User: A methionine shares a strand with two histidines in the target, CHRD from Cytophagales. I have a 68-residue minibinder to go with it.

Target: MNTKKWLMAMALMAAPILMVSCNDDDDSTPDDPNDTFGATLNGGQEVPPTSSTATGTYTANYNRVTRVLSYTVAYQGFTPTMGHIHSVTATTAEGNNGPVSIPFQGSLASPISGTVALSQAQQDEMYARRTYVNLHSAQFPNGEIRGNVRQTD

Starting binder: DEELAAKVEKAMKAYMEEMREYVKLNLPDDPEKAEKYARKYMRQFMRNMRPYLREQEKKKKKKKKKKQ

Backbone model:
Amino acid sequence: MNTKKWLMAMALMAAPILMVSCNDDDDSTPDDPNDTFGATLNGGQEVPPTSSTATGTYTANYNRVTRVLSYTVAYQGFTPTMGHIHSVTATTAEGNNGPVSIPFQGSLASPISGTVALSQAQQDEMYARRTYVNLHSAQFPNGEIRGNVRQTD
Amino acid sequence: DEELAAKVEKAMKAYMEEMREYVKLNLPDDPEKAEKYARKYMRQFMRNMRPYLREQEKKKKKKKKKKQ
């Protein structure tokens, strides 16, 4: 490990006072590749709305360098049979439906968690506010609760 | 019960159609991989259906007690 080499590069420097204060723990890299996303899930956001009283929360971290999305969906009040992230062709997710973009893998017990690598199109759709999280049930096979995905950081 | 069976059949058909479309859009050039995913998703659906069915049986028994 060449810690001396990176210190030497940073020490370009002759600015002695500011070098010490923030260097290693608060290294101001120009670009943090991680962005956070979220959604509040309820029946009122379904298209058409459901009368479900179930609720949920989607949170996720996306790394723009690795293109890996890490997500968690916590929910209560119903038993889902499937869960997905969908994308729409309209300019925004609200009021519109679209096909499955990312199916949730593994257990649907709350909390649902997973990781997935995004394609360029999936990334672009997410940042463009054209994606939503949908949890389906047998009673509401097209979706019981839904939340439109938005960047939160 | 016929009503519950109809709901389950409708949910299964909707799930199968949605996942078939997903596989076509995302795995169009690999039918062996597409079938592997379809089997995985069907197993996941069946696994998640059991808790739903148990919930529906409880609700049906509770409704019968109220009507008696």
């Amino acid at each position: 490990m060449n810690t001396k080499k990176w210190l030497m590069a940073m020490a370009l420097m002759a600015a002695p006072i500011l070098m010490v204060s923030c260097n290693d723990d608060d290294d101001s890299t120009p670009d943090d590749p991680n962005d956070t996303f979220g959604a509040t899930l309820n029946g009122g956001q379904e298209v058409p709305p459901t009368s479900s009283t179930a609720t949920g929360t989607y949170t996720a971290n996306y790394n723009r360098v690795t293109r890996v999305l890490s997500y968690t969906v916590a929910y209560q009040g119903f038993t889902p049979t499937m869960g997905h992230i969908h994308s729409v062709t309209a300019t925004t997710a609200e009021g519109n439906n679209g096909p499955v973009s990312i199916p949730f893998q593994g257990s649907l017990a709350s909390p649902i968690s997973g990781t997935v690598a995004l394609s360029q199109a999936q990334q672009d759709e997410m940042y463009a506010r054209r994606t939503y999280v949908n949890l389906h049930s047998a009673q509401f096979p097209n979706g019981e609760i839904r939340g439109n995905v938005r960047q939160t950081d | 019960d016929e009503e519950l069976a109809a709901k389950v059949e409708k949910a299964m058909k909707a799930y199968m159609e949605e996942m078939r479309e997903y596989v076509k859009l995302n795995l169009p050039d690999d039918p062996e991989k597409a079938e592997k995913y379809a089997r995985k998703y069907m197993r996941q659906f069946m696994r998640n259906m059991r808790p739903y069915l148990r919930e529906q049986e409880k609700k049906k028994k509770k409704k019968k007690k109220k009507k008696q």

How are changes to the binder judged?

Model: Each design is compared with the best design so far. All structures and outcomes here come from computation, not measurement.

User: What about glutamate 18 to serine and phenylalanine 45 to glutamine?

Model: Predicted affinity decreases. The first helix loses a charge and the second an aromatic ring, but neither this design nor the start has a reliable placement on the target, so contacts cannot explain it.

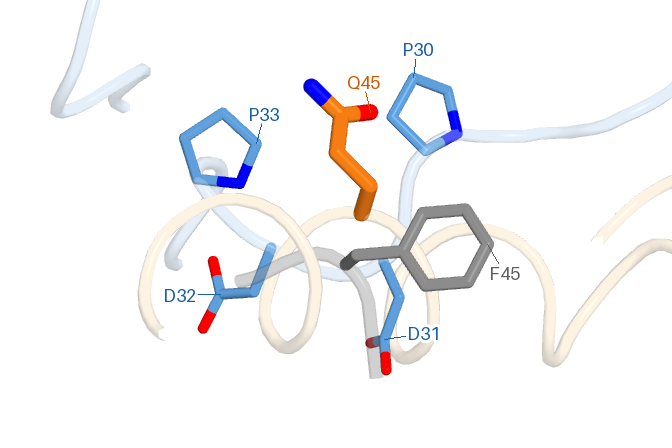
Phenylalanine 45 to glutamine near target Asp31 and Asp32, overlaid on the new pose, with the old side chain gray, the new orange and target residues blue. Here and below, any dashes link polar atoms that lie close in one sampled model; the text counts only contacts that most of the models share.

User: Methionine 19 to arginine, glutamate 21 to aspartate and glutamate 55 to glutamine?

Model: This comes out behind the start in the prediction. The binder becomes more positive, and its position stays uncertain.

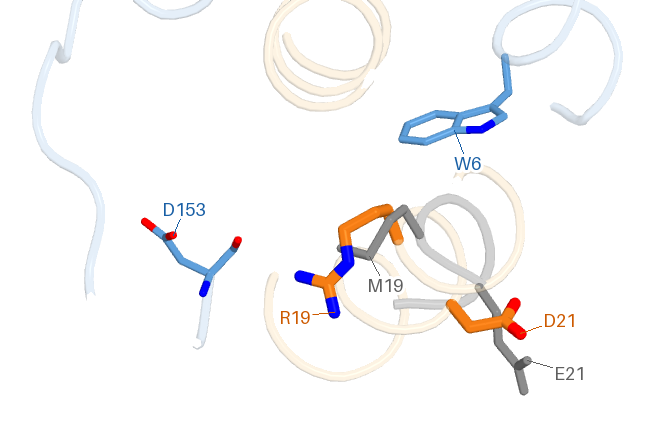
Methionine 19 to arginine and glutamate 21 to aspartate, overlaid near target Trp6 and Asp153.

User: Alanine 11 to tryptophan, glutamate 18 to threonine, glutamine 44 to asparagine and phenylalanine 45 to tyrosine?

Model: It is a poorer predicted binder. Despite the added aromatic bulk, no dependable interface appears.

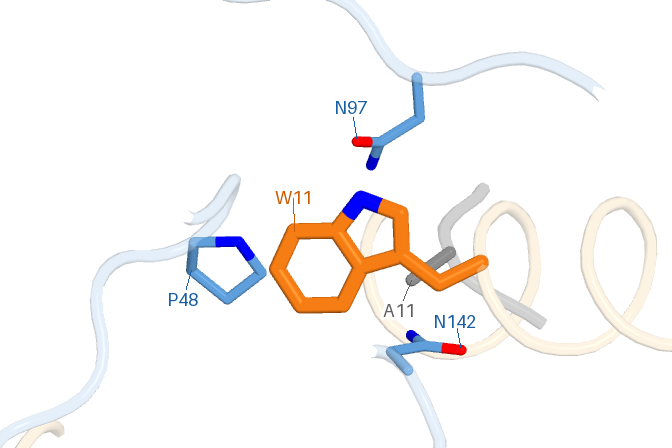
Alanine 11 to tryptophan, overlaid near target Pro48, Asn97 and Asn142.

User: Tyrosine 15 to leucine, glutamine 44 to methionine and asparagine 48 to valine?

Model: The modelled interaction gets weaker. Three side chains that can hydrogen-bond become hydrophobic, with no clear partners.

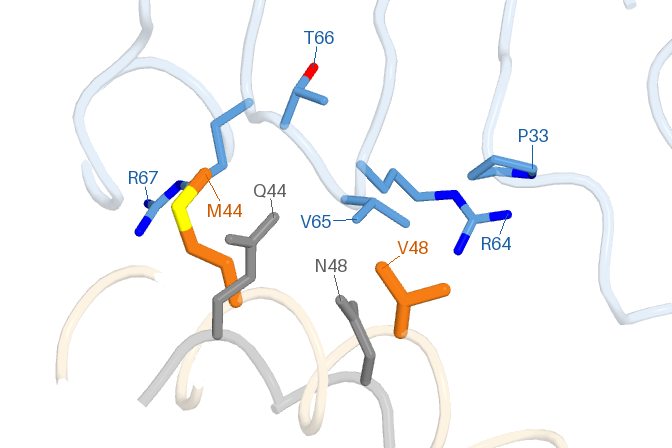
Asparagine 48 to valine and glutamine 44 to methionine, overlaid near target Arg64 and Val65.

User: Lysine 40 to glutamine, glutamine 44 to arginine, asparagine 48 to isoleucine and tyrosine 52 to alanine?

Model: That is inferior by the score. Reworking this face of the second helix leaves the placement unresolved.

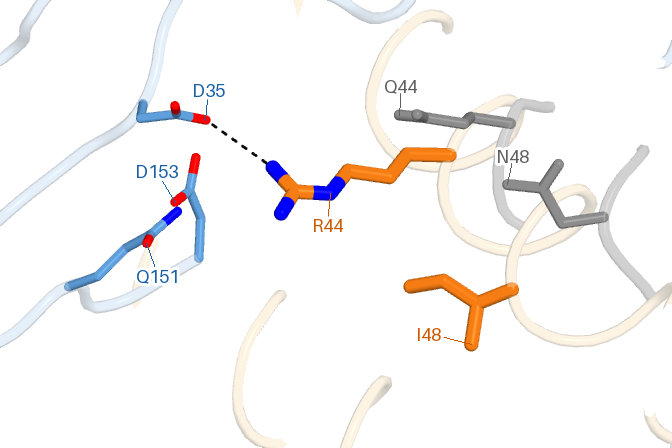
Glutamine 44 to arginine and asparagine 48 to isoleucine, overlaid near target Asp35 and Asp153.

User: Alanine 11 to leucine, glutamate 18 to arginine and glutamine 44 to serine?

Model: Predicted affinity decreases. Position 18 reverses its charge, but there are no trustworthy contacts to interpret.

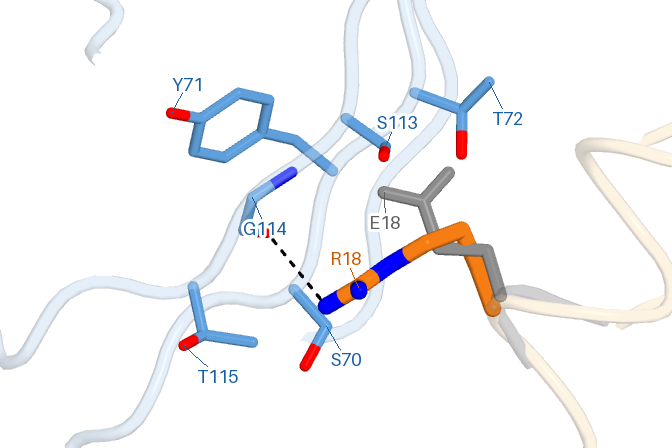
Glutamate 18 to arginine, overlaid near target Ser70, Tyr71 and Thr72.

User: Alanine 11 to glycine, tyrosine 22 to histidine and methionine 49 to isoleucine?

Model: The prediction puts it behind. Glycine can loosen a helix, though with the complex uncertain that is only a guess.

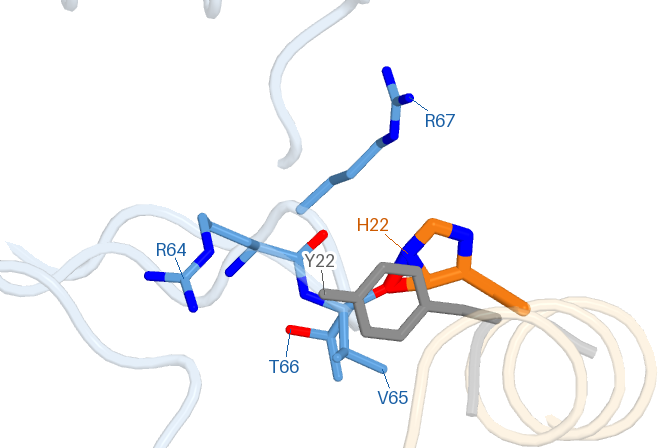
Tyrosine 22 to histidine, overlaid near target Arg64 and Arg67.

User: Glutamate 18 to arginine, leucine 25 to valine, asparagine 48 to glutamine and tyrosine 52 to methionine?

Model: By the score it is inferior. Both helices change without finding a definite site.

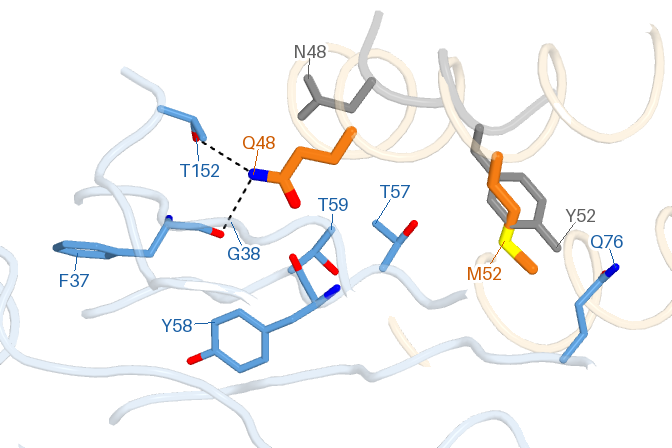
Asparagine 48 to glutamine and tyrosine 52 to methionine, overlaid near target Phe37 and Tyr58.

User: Tyrosine 15 to leucine, glutamate 18 to isoleucine, methionine 19 to valine and leucine 25 to valine?

Model: The result is a poorer predicted binder. Its contacts are unreliable, but three new beta-branched residues may suit the first helix badly.

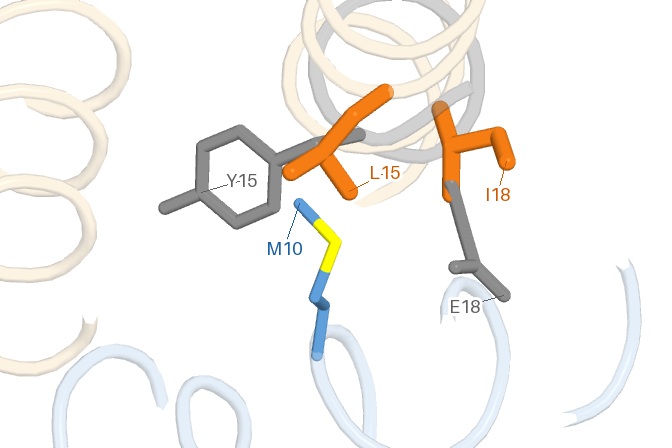
Glutamate 18 to isoleucine and tyrosine 15 to leucine, overlaid near target Met10.

User: Glutamate 18 to arginine and glutamate 55 to glutamine?

Model: These weaken the modelled interaction. Two acidic groups are gone, and no credible pose shows why that matters.

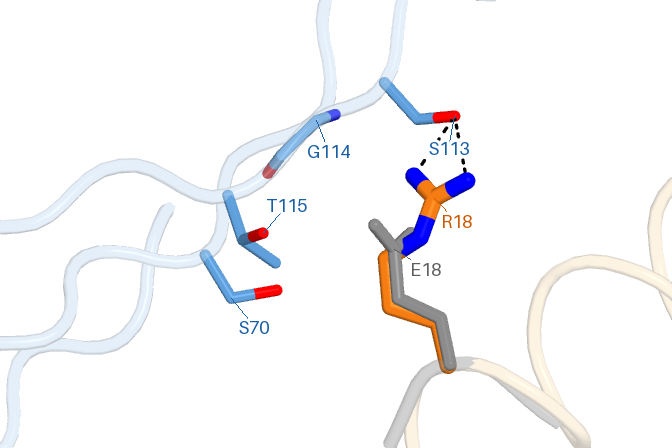
Glutamate 18 to arginine, overlaid near target Ser70, Ser113 and Thr115.

User: Alanine 14 to asparagine, tyrosine 15 to glutamine and glutamate 18 to aspartate?

Model: It comes out behind in the prediction. A more polar first helix brings no settled placement, and the start remains the best design so far.

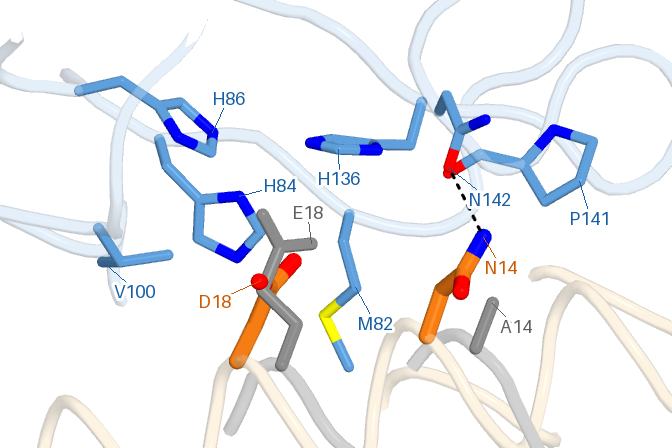
Glutamate 18 to aspartate and alanine 14 to asparagine near target His84, His86 and Pro141.

User: Lysine 7 to leucine, tyrosine 41 to tryptophan and glutamine 44 to serine?

Model: Predicted affinity increases greatly. Where the start had no reliable contacts, binder Leu7 now rests against target Gln139. On the second helix, Trp41 lies against target Met82, and Ser44 hydrogen-bonds to the backbone of target Gly106.

A broad indole suits methionine's flexible, sulfur-containing side chain, and a short serine may let the helix approach the target's loop. No change can be credited alone, and Ser44 also appeared in an earlier design that fell behind. All three carry forward.

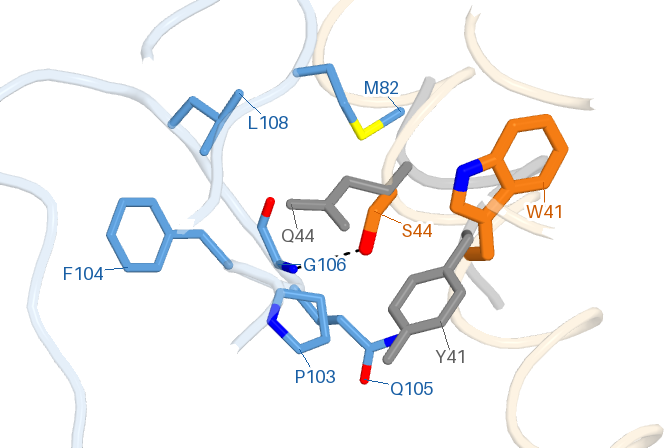
Glutamine 44 to serine and tyrosine 41 to tryptophan near target Met82, Pro103 and Gly106.

User: From there, lysine 40 to glutamate and tyrosine 52 to tryptophan?

Model: This design is superior by the score. Both changes sit on the second helix. Trp52 covers target Thr79, Thr81 and Ala138, as tyrosine did, while Glu40 only grazes target Gln105, which lysine leaned against. Binder Met49 also gains contact with target Ala138. The larger ring may cover those small side chains more fully, though the charge reversal could contribute. Both changes are kept.

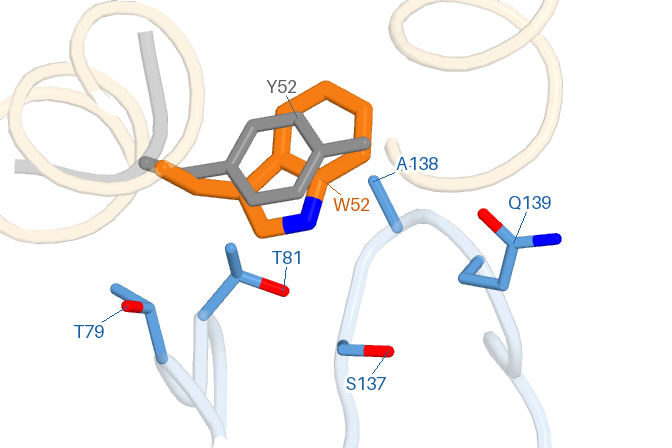
Tyrosine 52 to tryptophan near target Thr79, Thr81 and Ala138.

User: Alanine 11 to glutamine, glutamate 18 to methionine, tyrosine 22 to phenylalanine and glutamate 40 to alanine?

Model: The modelled interaction gets much weaker, and the placement becomes uncertain. Previously, binder Ala11 sat against target Ala138, Glu18 against target Val100, and Tyr22 against target Val100 and Pro103, while Glu40 brushed target Gln105. Glutamine may be too large for alanine's space, but the other changes could be responsible.

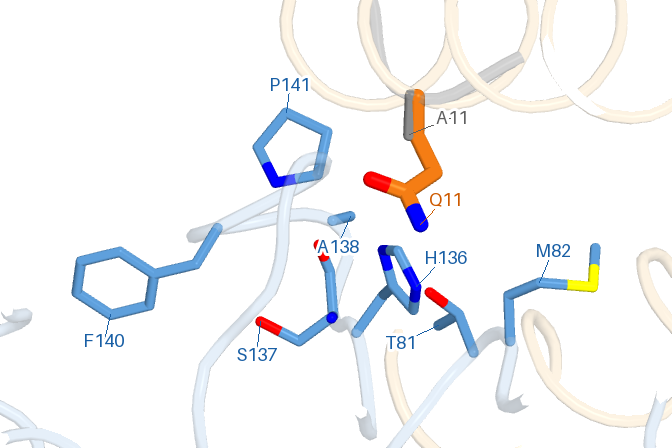
Alanine 11 to glutamine, overlaid on the earlier pose near target Ala138 and Pro141.

User: Tyrosine 15 to asparagine, leucine 25 to glutamate, tyrosine 37 to lysine and glutamate 55 to valine?

Model: It is a far poorer predicted binder, with no dependable pose. Binder Tyr15 had hydrogen-bonded to target Thr81 and the Ser137 backbone, nestling among Thr81, Met82, His136 and Pro141. Asparagine is probably too short to do the same.

Charges also replace Leu25, which met target Pro99, and Tyr37, which met target Pro103 and Gln105. Valine cannot make Glu55's hydrogen bond to target Thr79. Any of these losses could matter.

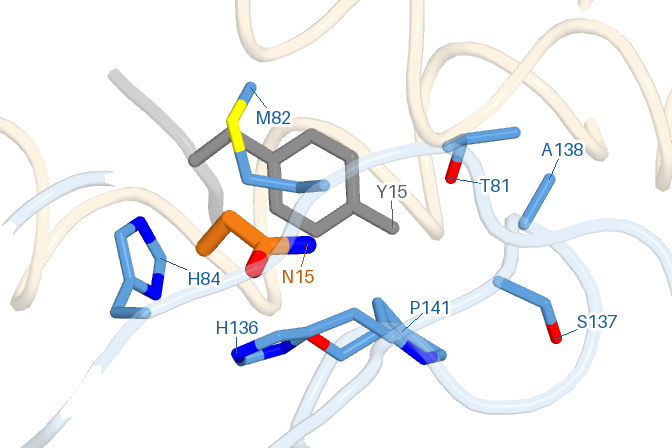
Tyrosine 15 to asparagine, overlaid on the earlier pose near target Thr81, Met82 and His136.

User: Leucine 7 to tyrosine, tyrosine 15 to histidine, leucine 25 to glutamate and phenylalanine 45 to valine?

Model: Predicted affinity decreases sharply. Binder His15 keeps the hydrogen bond to target Thr81 and still meets Met82 and Pro141, but loses tyrosine's packing against Thr81 and His136 and its bond to the Ser137 backbone. Glu25 lets go of target Pro99, while binder Asn48 and Met49 lose target Ser107 and Ala138, respectively.

Val45 still touches target Met82. Tyr7 reaches target Gln139, where leucine had come to merely skim target Ala138, and binder Ala14 gains target Pro141. These apparently fail to compensate for the losses.

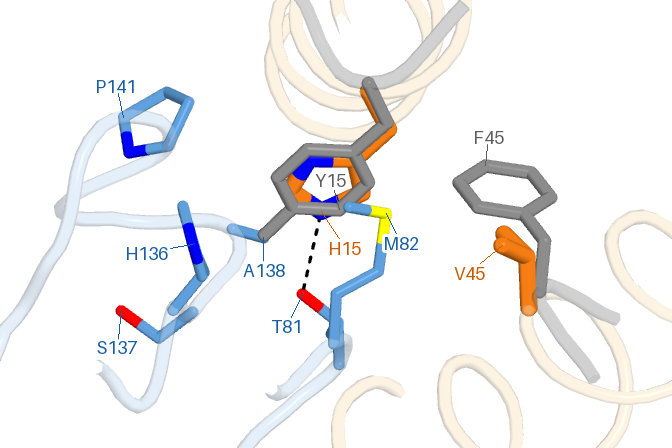
Tyrosine 15 to histidine and phenylalanine 45 to valine near target Thr81, Met82 and Pro141.

User: Alanine 11 to valine and glutamate 55 to asparagine?

Model: That comes out far behind in the prediction. Val11 meets target Ala138 as alanine did, but the shorter Asn55 hardly reaches target Thr79, losing the hydrogen bond. Binder Asn48 and Met49 again lose target Ser107 and Ala138. Valine's bulk may wedge the surfaces apart, although the two effects cannot be separated.

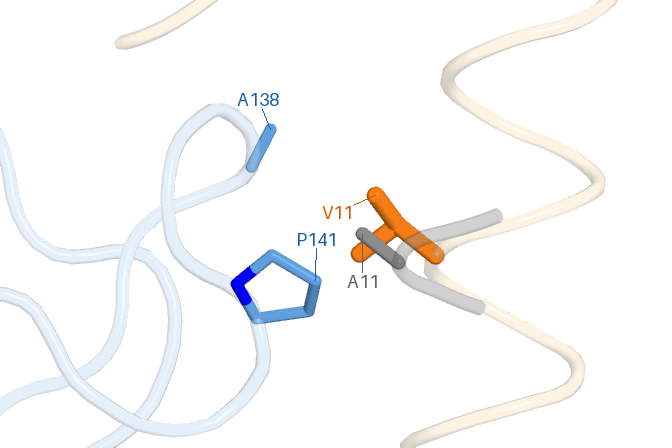
Alanine 11 to valine near target Ala138 and Pro141.

User: Lysine 10 to arginine, alanine 14 to valine, methionine 42 to glutamine and arginine 47 to leucine?

Model: The modelled interaction gets stronger. On the first helix, Lys10 and Ala14 only brushed target Pro141, with alanine also skimming Asn142. Arg10 and Val14 both press against that proline, and the arginine hydrogen-bonds to the target's Gln139 backbone.

On the second helix, Leu47 covers target Gly106 as well as Ser107, which arginine already touched. Position 42 has no consistent target contact either way. A closer fit to both loops plausibly explains the gain, and all four changes carry forward.

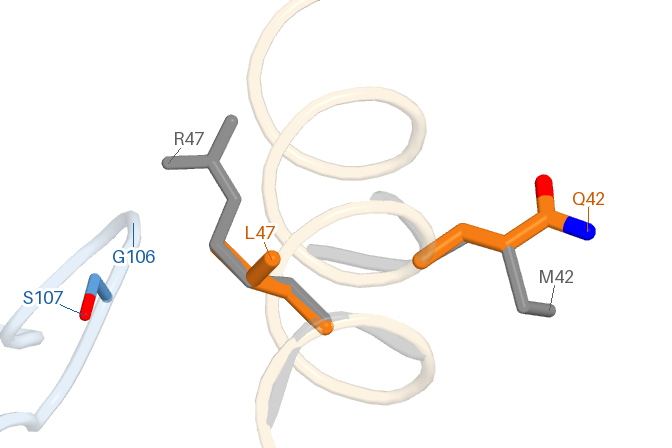
Arginine 47 to leucine and methionine 42 to glutamine, shown with target Gly106 and Ser107.

User: Glutamate 18 to methionine, lysine 33 to leucine and glutamate 55 to valine?

Model: It is far inferior by the score and loses its defined placement. Glu18 had rested on target Val100, Lys33 had no lasting target contact, and Glu55 by now only grazed target Thr79. Those modest contacts do not explain so large a drop, though replacing three charges with hydrophobic groups may disturb the helices.

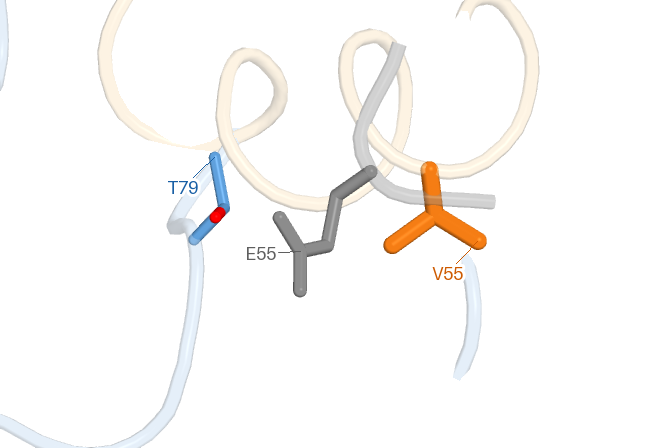
Glutamate 55 to valine, overlaid on the earlier pose near target Thr79.

User: Which design is best overall, and what does this target want?

Model: The best carries Leu7, Arg10, Val14, Glu40, Trp41, Gln42, Ser44, Leu47 and Trp52. It is a far better predicted binder than the start, with a confidently modelled interface.

Its sequence: DEELAALVERAMKVYMEEMREYVKLNLPDDPEKAEKYAREWQRSFMLNMRPWLREQEKKKKKKKKKKQ

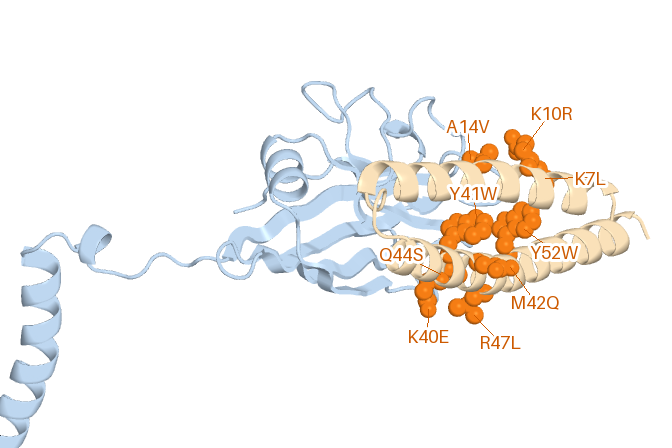
The whole final complex, target pale blue and binder pale orange, with side chains that differ from the start as orange spheres.

The predictions favor aromatic binder residues around target Met82: Tyr15, which also supplies hydrogen bonds, Trp41 and Phe45. Nearby, Trp52 and Met49 cover target Thr81 and Ala138. Hydrophobic or aromatic side chains suit the target's prolines, with binder Val14 on Pro141, Leu25 on Pro99, and Tyr22 and Tyr37 on Pro103.

They also favor hydrogen-bonding partners for the target's loop backbones: binder Arg10 for Gln139, Ser44 for Gly106, and Asn48 for Gly106 and Leu108, with binder Leu47 packing alongside.

They disfavor enlarging binder Ala11, shrinking Tyr15, putting a charge at position 25, or replacing Glu18 or Glu55. Because every design combined changes, each of these preferences remains an inference.